The target is a DUF302 domain-containing protein from Alphaproteobacteria: MKSLITLAFIAATSAGTAMAERINVASNANVANSVQRLKDAVETAGAQVFNTIDFAAGNAAVGKDLRPTTVVIFGSPKIGASAWQTGQTMALNLPLRILFYEDVNGQTWATYDDPTAVAPSHGLAADHPAVLAMKGALELFSAAVTGE

The starting antibody Fv, numbered sequentially along each chain, is: VH: DVQLQESGPSLVKPSQTLSLTCSVTGDISKIKILSWIRKFPGNRLEYMGYVNYNDITYYNPSLKSRISITRDTSKNQYYLDLNSVTTEDTATYYCANGANSYWGQGTLVTVSA VL: DIVLTQSPATLSVTPGNSVSLSCRASQSVDKFLHWYQQKSHESPRLLIKYATTLVSGIPSRFSGSGSGTDFTLSINSVETEDFGMYFCQQTVNDDVTFGGGTKLEIK

The two are predicted to dock like this:
Amino acid sequence: MKSLITLAFIAATSAGTAMAERINVASNANVANSVQRLKDAVETAGAQVFNTIDFAAGNAAVGKDLRPTTVVIFGSPKIGASAWQTGQTMALNLPLRILFYEDVNGQTWATYDDPTAVAPSHGLAADHPAVLAMKGALELFSAAVTGE
Amino acid sequence: DVQLQESGPSLVKPSQTLSLTCSVTGDISKIKILSWIRKFPGNRLEYMGYVNYNDITYYNPSLKSRISITRDTSKNQYYLDLNSVTTEDTATYYCANGANSYWGQGTLVTVSA
Amino acid sequence: DIVLTQSPATLSVTPGNSVSLSCRASQSVDKFLHWYQQKSHESPRLLIKYATTLVSGIPSRFSGSGSGTDFTLSINSVETEDFGMYFCQQTVNDDVTFGGGTKLEIK
């Protein structure tokens, strides 16, 4: 009589799910000044800042402690039109956004999700021209916080 | 160009409050966030929490009900209070700046009856 | 809490040889991983910040690599002053934790 060892395959797929890669750019300025550098760069390039959301100020009003944390939402019709034409759900990633925050060491970061890491979940190739254009814009504008 | 120095009792009895002071000298403007870290016998490090220049604090959840970190800018001093200590709180206590590039020398605190 | 597991617990090496120390995180810490050295009776000294950035004044034989969950501190050609404890630390948001340490000792 064969011993039936039931292999309970607990699929130990530890979810080594590849994380969506987040890009972090060190700033040599505080959050407020880094935000202003980005806004100036966007406007100089002929793009538009749609909104700026200061999460630290909002949380202080309800008695919650938060280090400086601000997101800037920006874009241009050129970037948006390309992505819209190729996939409607990619709009979850539009307009473009860069988060500015101070970490526990006092370092200010400009951070954004890499569009080439996100695009495949929306049925777009990572090298799709619109995806590369989004990434290029994020790289260009986030670099403004590292400049002198 | 900034110096940190811990001071306080070296011996505390169980159930009492452990109170330590971190004194800052030199370029005090370099201290935006002041942290407390402790090292247990056996070389285990524990991050206890911080206070920043706006009096925003963070406390390690394992210590949350017992810990208080405060400061007095007129004296350039930062304070750690740890309530209801047990022998498991015996450790070397350090203060450090937020970037952890300036550390005090550490002070050993023994909790024993 | 994010748990950092350092291995090996003890590493014996002859000066002049190279070593690698491992730190694994229970969940991703991105690049917010830092390495410290602590010699007997001294305060910790920051060696590497943000996984790969060598701190000014630290000898170039130290280097860091990795991101996400797997990190390595490398010491090329270990010198006698390098013996001591090595700790990793993560600073994702406010949830700051340290690894258990690796003791580097003379073989």
């Amino acid at each position: 009589m064969k011993s039936l060892i039931t292999l309970a395959f607990i699929a130990a797929t530890s979810a080594g799910t590849a994380m969506a890669e987040r890009i972090n750019v060190a700033s040599n300025a505080n959050v407020a000044n880094s935000v202003q550098r980005l806004k100036d760069a966007v406007e100089t390039a002929g793009a538009q800042v749609f909104n700026t959301i200061d999460f630290a100020a909002g949380n202080a009003a309800v008695g919650k402690d938060l280090r400086p944390t601000t997101v800037v939402i920006f874009g241009s019709p050129k970037i948006g039109a390309s992505a819209w034409q190729t996939g409607q759900t990619m709009a979850l990633n539009l307009p473009l956004r860069i988060l500015f925050y101070e970490d526990v060491n006092g370092q200010t970061w400009a951070t954004y999700d890499d569009p080439t890491a996100v695009a495949p979940s929306h049925g777009l190739a990572a090298d799709h021209p619109a995806v590369l254009a989004m990434k290029g814009a994020l790289e260009l504008f986030s670099a403004a916080v590292t400049g002198e | 160009d900034v110096q940190l120095q811990e001071s306080g009792p070296s011996l505390v009895k169980p159930s009492q409050t452990l109170s330590l002071t971190c004194s800052v000298t030199g370029d005090i403007s370099k201290i935006k966030i002041l942290s407390w870290i402790r090292k247990f016998p056996g070389n285990r490090l524990e991050y206890m929490g911080y206070v920043n220049y706006n009096d925003i604090t963070y406390y390690n959840p394992s210590l949350k009900s017992r810990i208080s970190i405060t400061r007095d800018t007129s004296k350039n001093q930062y304070y750690l209070d740890l309530n209801s200590v047990t022998t498991e709180d015996t450790a070397t206590y350090y203060c450090a700046n937020g970037a952890n590039s300036y550390w005090g020398q550490g002070t050993l605190v023994t909790v024993s009856a | 809490d994010i748990v950092l597991t350092q291995s090996p617990a003890t590493l014996s090496v002859t000066p002049g040889n190279s070593v690698s120390l491992s730190c694994r995180a229970s969940q991703s810490v991105d690049k917010f991983l830092h390495w410290y050295q602590q010699k007997s009776h001294e305060s910790p000294r920051l060696l590497i910040k943000y996984a790969t950035t060598l701190v000014s004044g630290i000898p170039s034989r130290f280097s860091g690599s990795g991101s996400g969950t797997d990190f390595t501190l490398s010491i090329n050609s270990v010198e006698t002053e390098d013996f001591g404890m090595y700790f990793c630390q993560q600073t994702v948001n406010d949830d700051v934790t340290f690894g258990g340490g690796t003791k580097l000792e003379i073989k």

All structures and binding outcomes here are computational estimates, not measurements.

The first mutant, light-chain D30N/T91V, is predicted to be strongly deleterious. In the starting design, our baseline, Asp30 hydrogen-bonds to target Asn24 and Thr91 rests against target Val104. The substitutions preserve size but remove a charge and a hydroxyl, and either loss could matter. The mutant cannot be placed reliably on the target, so its contacts are unknown.

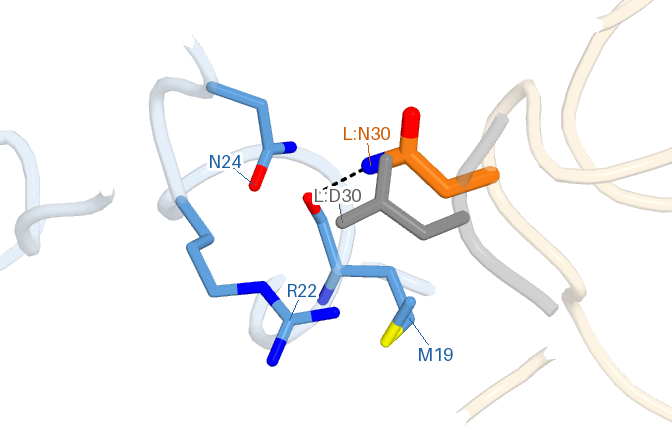
Light-chain D30N, with the old side chain in gray, the new in orange, and target Met19, Arg22 and Asn24 in blue. Each close-up shows one of several predicted models, with close polar atoms joined by dashes; the discussion ignores those that don't recur across predictions.

Heavy-chain Y50W with light-chain Y50M greatly underperforms in silico. The heavy-chain tyrosine normally hydrogen-bonds to target Arg67, while the light-chain tyrosine bonds to target Asp103 and lies against Gln107 and Trp109. Neither replacement has a hydroxyl, which may be partly why no dependable binding mode emerges.

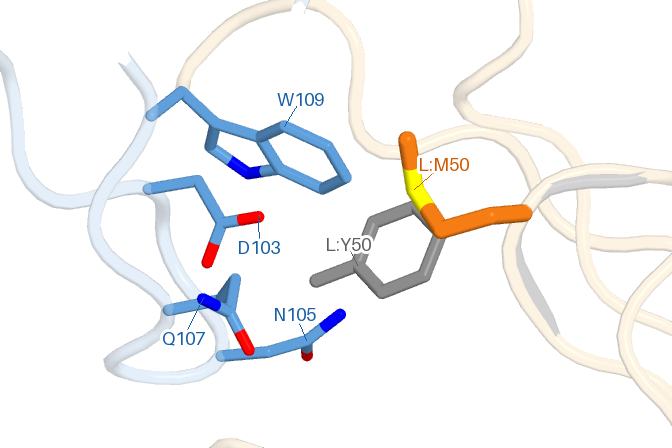
Light-chain Y50M overlaid on the baseline pose, with target Asp103, Gln107 and Trp109.

Pairing heavy-chain Y50F with light-chain S28A is expected to reduce affinity sharply. Phenylalanine cannot hydrogen-bond to target Arg67 as tyrosine does. Ser28 has no consistent target contact, though it might support its own loop. With the mutant's placement uncertain, the cause stays open.

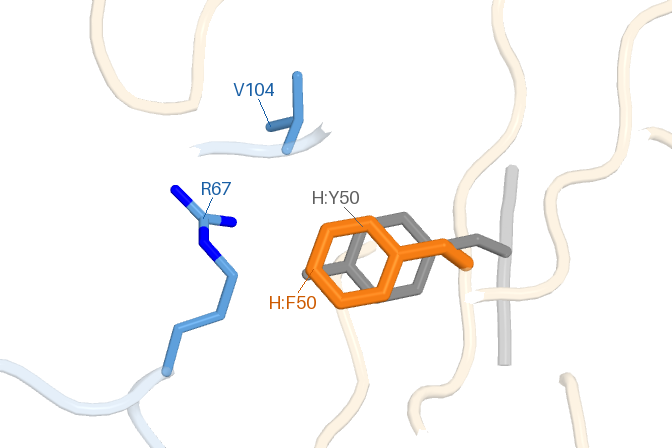
Heavy-chain Y50F beside target Arg67 and Val104.

With heavy-chain I33V/Y50R, the modelled interaction gets stronger, and this mutant becomes the baseline. Ile33 packs against target Val104, whereas the shorter valine only grazes Val104, Asn105 and Gly106. Arg50 now covers Val104, although it trades the hydrogen bond to target Arg67 for a close approach of like charges. Elsewhere, heavy-chain Tyr53 gains packing against target Glu102, and light-chain Lys31 loses its hydrogen bond to the target backbone at Asn24. The new packing may outweigh these costs.

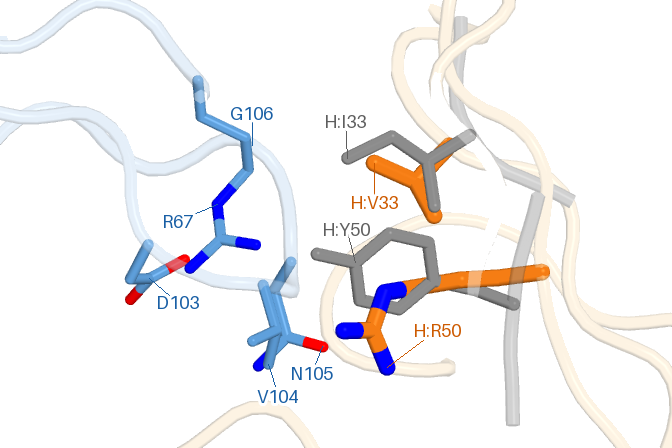
Heavy-chain I33V/Y50R with target Arg67, Val104, Asn105 and Gly106.

Heavy-chain Y53F plus light-chain Y50F is predicted to be highly deleterious. Both rings remain, but the hydroxyls that bond to target Glu102 and Asp103, respectively, are gone, and no credible complex is found. Carboxylates are good hydrogen-bond acceptors, so at least one of these donors probably matters.

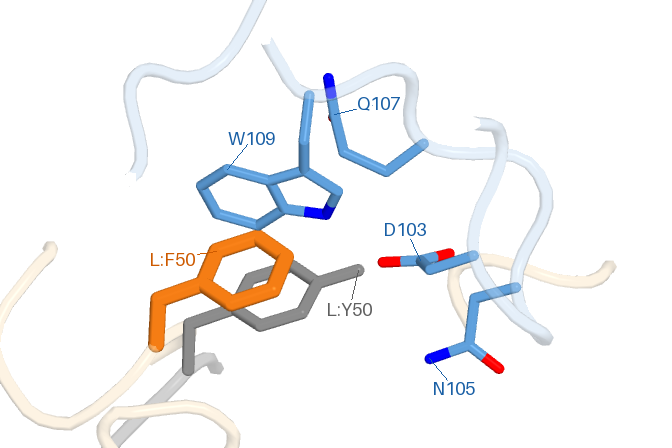
Light-chain Y50F near target Asp103, Gln107 and Trp109.

Heavy-chain N54R/T57I outperforms the baseline in silico and is carried forward. Asn54 has no stable target contact, but the longer arginine reaches target Pro68, whose nonpolar ring can suit a run of methylene groups. Position 57 makes no lasting contact before or after, so any contribution is presumably indirect. Light-chain Lys31 also settles against target Asn24.

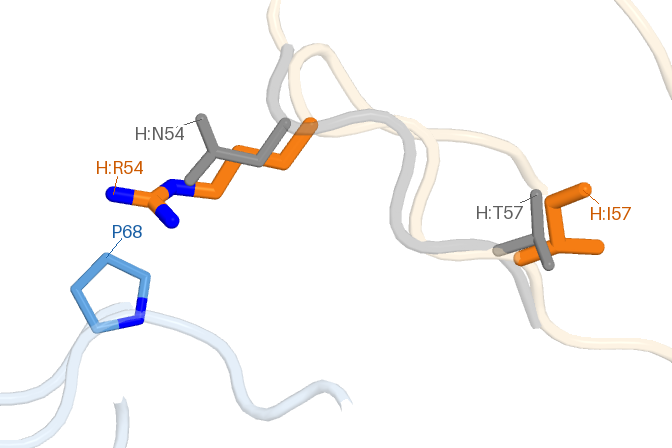
Heavy-chain N54R/T57I with target Pro68.

Combining heavy-chain R54W with light-chain Y50K makes the modelled interaction much weaker. The substitutions replace the side chain touching target Pro68 and the tyrosine serving target Asp103, Gln107 and Trp109. Lysine could in principle pair with Asp103, but it offers no flat ring for packing. No trustworthy pose is available to test that explanation.

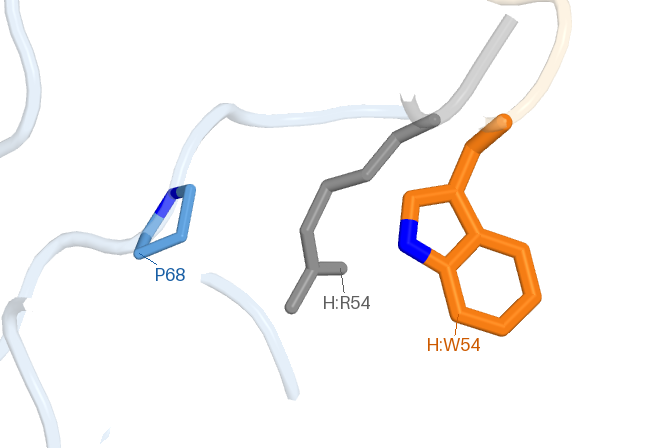
Heavy-chain R54W overlaid on the baseline pose, with target Pro68.

Heavy-chain N52W/G98Q is expected to reduce affinity. Trp52 presses against target Arg67 and Glu102, which asparagine only brushes, while Gln98, like glycine, scarcely meets target Asn105. However, heavy-chain Tyr53 and Arg54 lose their packing against target Glu102 and Pro68. The bulky indole may gain its contacts at its neighbours' expense.

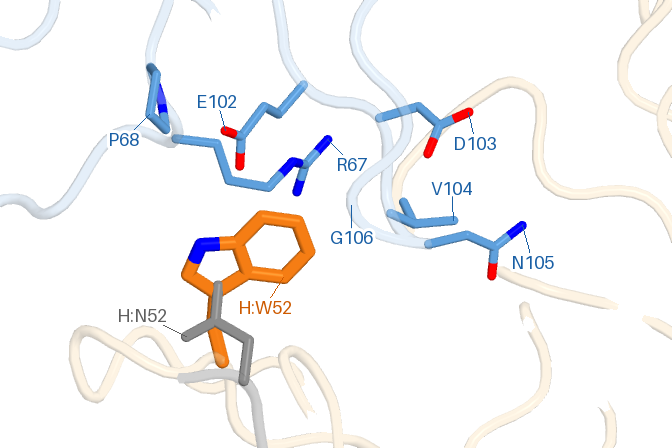
Heavy-chain N52W with target Arg67, Pro68 and Glu102 through Gly106.

The double reversion, heavy-chain R50Y/R54N, is predicted to be neutral, so the baseline keeps both arginines. Tyr50 recovers the hydrogen bond to target Arg67 but gives up packing against Val104, and Asn54 hardly reaches target Pro68. These effects may cancel. Notice that this mutant differs from the start only by heavy-chain I33V/T57I, suggesting that this pair contributes more than its sparse contacts reveal.

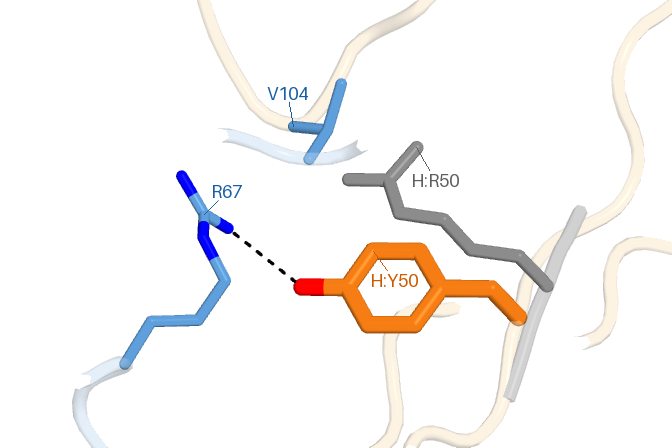
Heavy-chain R50Y beside target Arg67 and Val104.

Heavy-chain Y53G with light-chain T91K underperforms by a wide margin in silico. Glycine removes the ring and hydroxyl that engage target Glu102, while lysine puts a long, charged side chain where threonine meets the target's nonpolar Val104. Either could explain the lack of a well-defined complex.

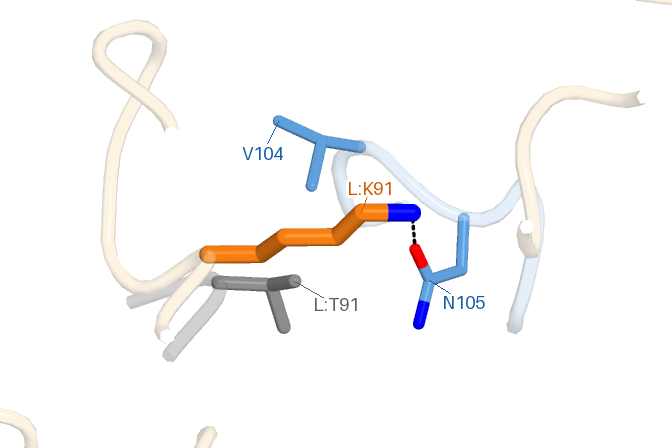
Light-chain T91K near target Val104 and Asn105.

For heavy-chain R54G with light-chain F32L, expected affinity falls steeply. Glycine has no side chain to reach target Pro68, and leucine lacks the aromatic ring that Phe32 sets against target Trp109. Lost packing is a plausible cause, although the mutant's geometry is too uncertain to show it.

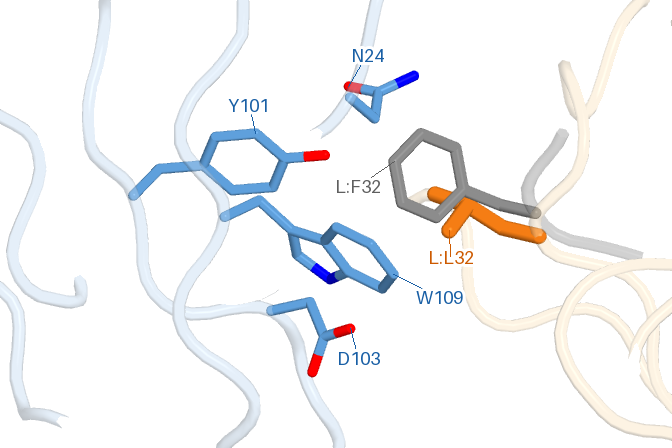
Light-chain F32L with target Asn24, Tyr101, Asp103 and Trp109.

Light-chain D30G/T91Y greatly weakens the modelled interaction. In the current baseline, Asp30 forms a salt bridge with target Arg22 besides bonding to Asn24; glycine loses both and merely skims target Met19. Tyr91 still meets target Val104. Nearby, light-chain Lys31 loses its packing against target Asn24 and Trp109, and light-chain Tyr50 switches its hydrogen bond from target Asp103 to Asn24. The disturbance thus spreads beyond the substituted positions.

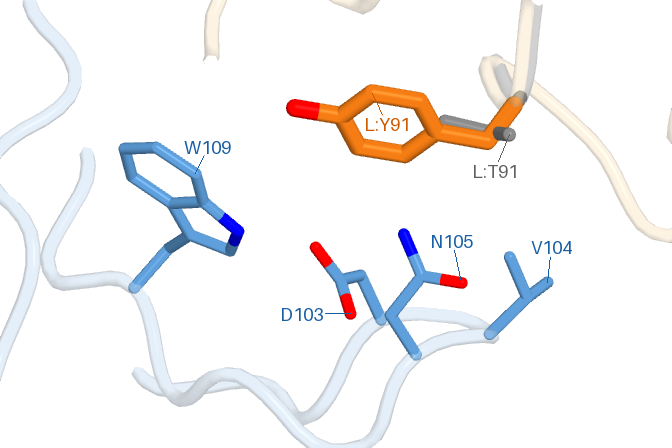
Light-chain T91Y with target Asp103, Val104, Asn105 and Trp109.

Heavy-chain R54K together with light-chain K31I is predicted to be beneficial, and both join the baseline. The partners are unchanged: Lys54 meets target Pro68, and Ile31 meets target Asn24 and Trp109. Contacts alone therefore do not explain the gain. Isoleucine may suit the indole surface better than a flexible, charged lysine, but neither substitution is tested alone.

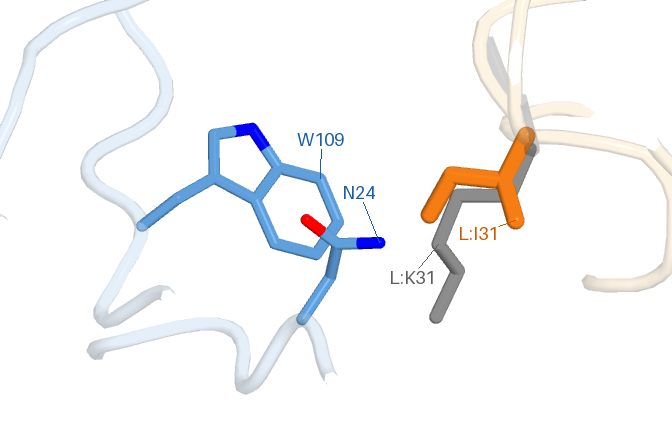
Light-chain K31I beside target Asn24 and Trp109.

Light-chain Y50N/N93L underperforms this baseline in silico. Asn50 still touches target Trp109 but loses the Asp103 hydrogen bond and Gln107 packing, probably through its shorter reach. Position 93 remains at the fringe of target Val104. Light-chain Phe32 gains contact with target Asn24, while heavy-chain Lys54 loses its packing against target Pro68.

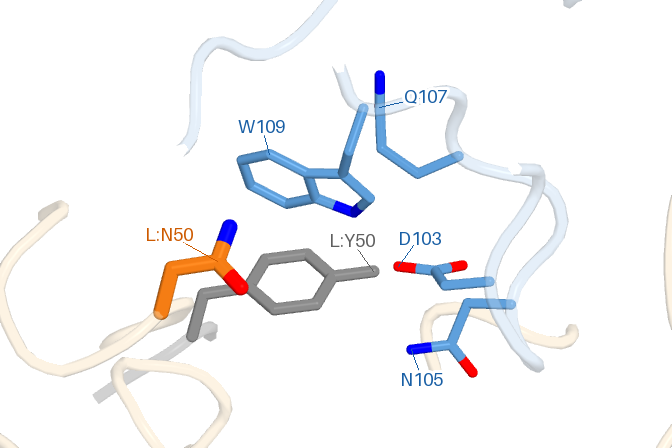
Light-chain Y50N near target Asp103, Gln107 and Trp109.

Light-chain Y50A/N93A is expected to reduce affinity severely, and it yields no reliable binding mode. A methyl group cannot replace tyrosine's contacts with target Asp103, Gln107 and Trp109. Since Asn93 only brushes target Val104, losing Tyr50 is the likelier cause.

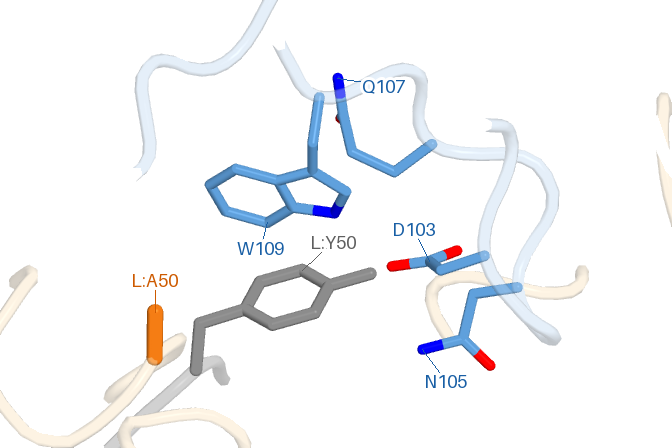
Light-chain Y50A with target Asp103, Gln107 and Trp109.

The best design overall carries heavy-chain I33V/Y50R/N54K/T57I and light-chain K31I. It far outperforms the start in silico, with a confidently predicted interface: VH: DVQLQESGPSLVKPSQTLSLTCSVTGDISKIKVLSWIRKFPGNRLEYMGRVNYKDIIYYNPSLKSRISITRDTSKNQYYLDLNSVTTEDTATYYCANGANSYWGQGTLVTVSA VL: DIVLTQSPATLSVTPGNSVSLSCRASQSVDIFLHWYQQKSHESPRLLIKYATTLVSGIPSRFSGSGSGTDFTLSINSVETEDFGMYFCQQTVNDDVTFGGGTKLEIK

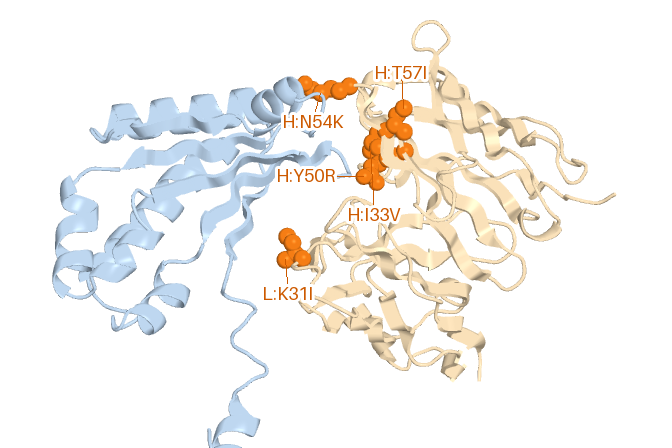
The final complex, with the target pale blue, the binder pale orange, and side chains that differ from the start as orange spheres.

The predictions favor a binder that covers target Val104 and Trp109 while supplying partners for the surrounding polar groups. On the light chain, this means Ile31 and aromatic Phe32 against target Trp109, with Tyr50 providing both a ring and a hydrogen bond to target Asp103. Compact Thr91 sits against target Val104, and acidic Asp30 and Asp94 pair with target Arg22 and Arg67.

On the heavy chain, the favored design sets Tyr53 and Lys32 against target Glu102, a long side chain such as Lys54 against target Pro68, and Ile56 against target Asp65 and Arg67. Small Val33 and Ala99 meet target Asn105, and heavy-chain position 50 accommodates either arginine or tyrosine.

Because the substitutions come in pairs and some contact residues are never varied, individual preferences remain inferences. Within that limit, the predictions favor keeping the interface tyrosines' hydroxyls and the acid at light-chain position 30, and avoiding bulk at heavy-chain position 52 or light-chain position 91. Most consistently, they disfavor replacing light-chain Tyr50.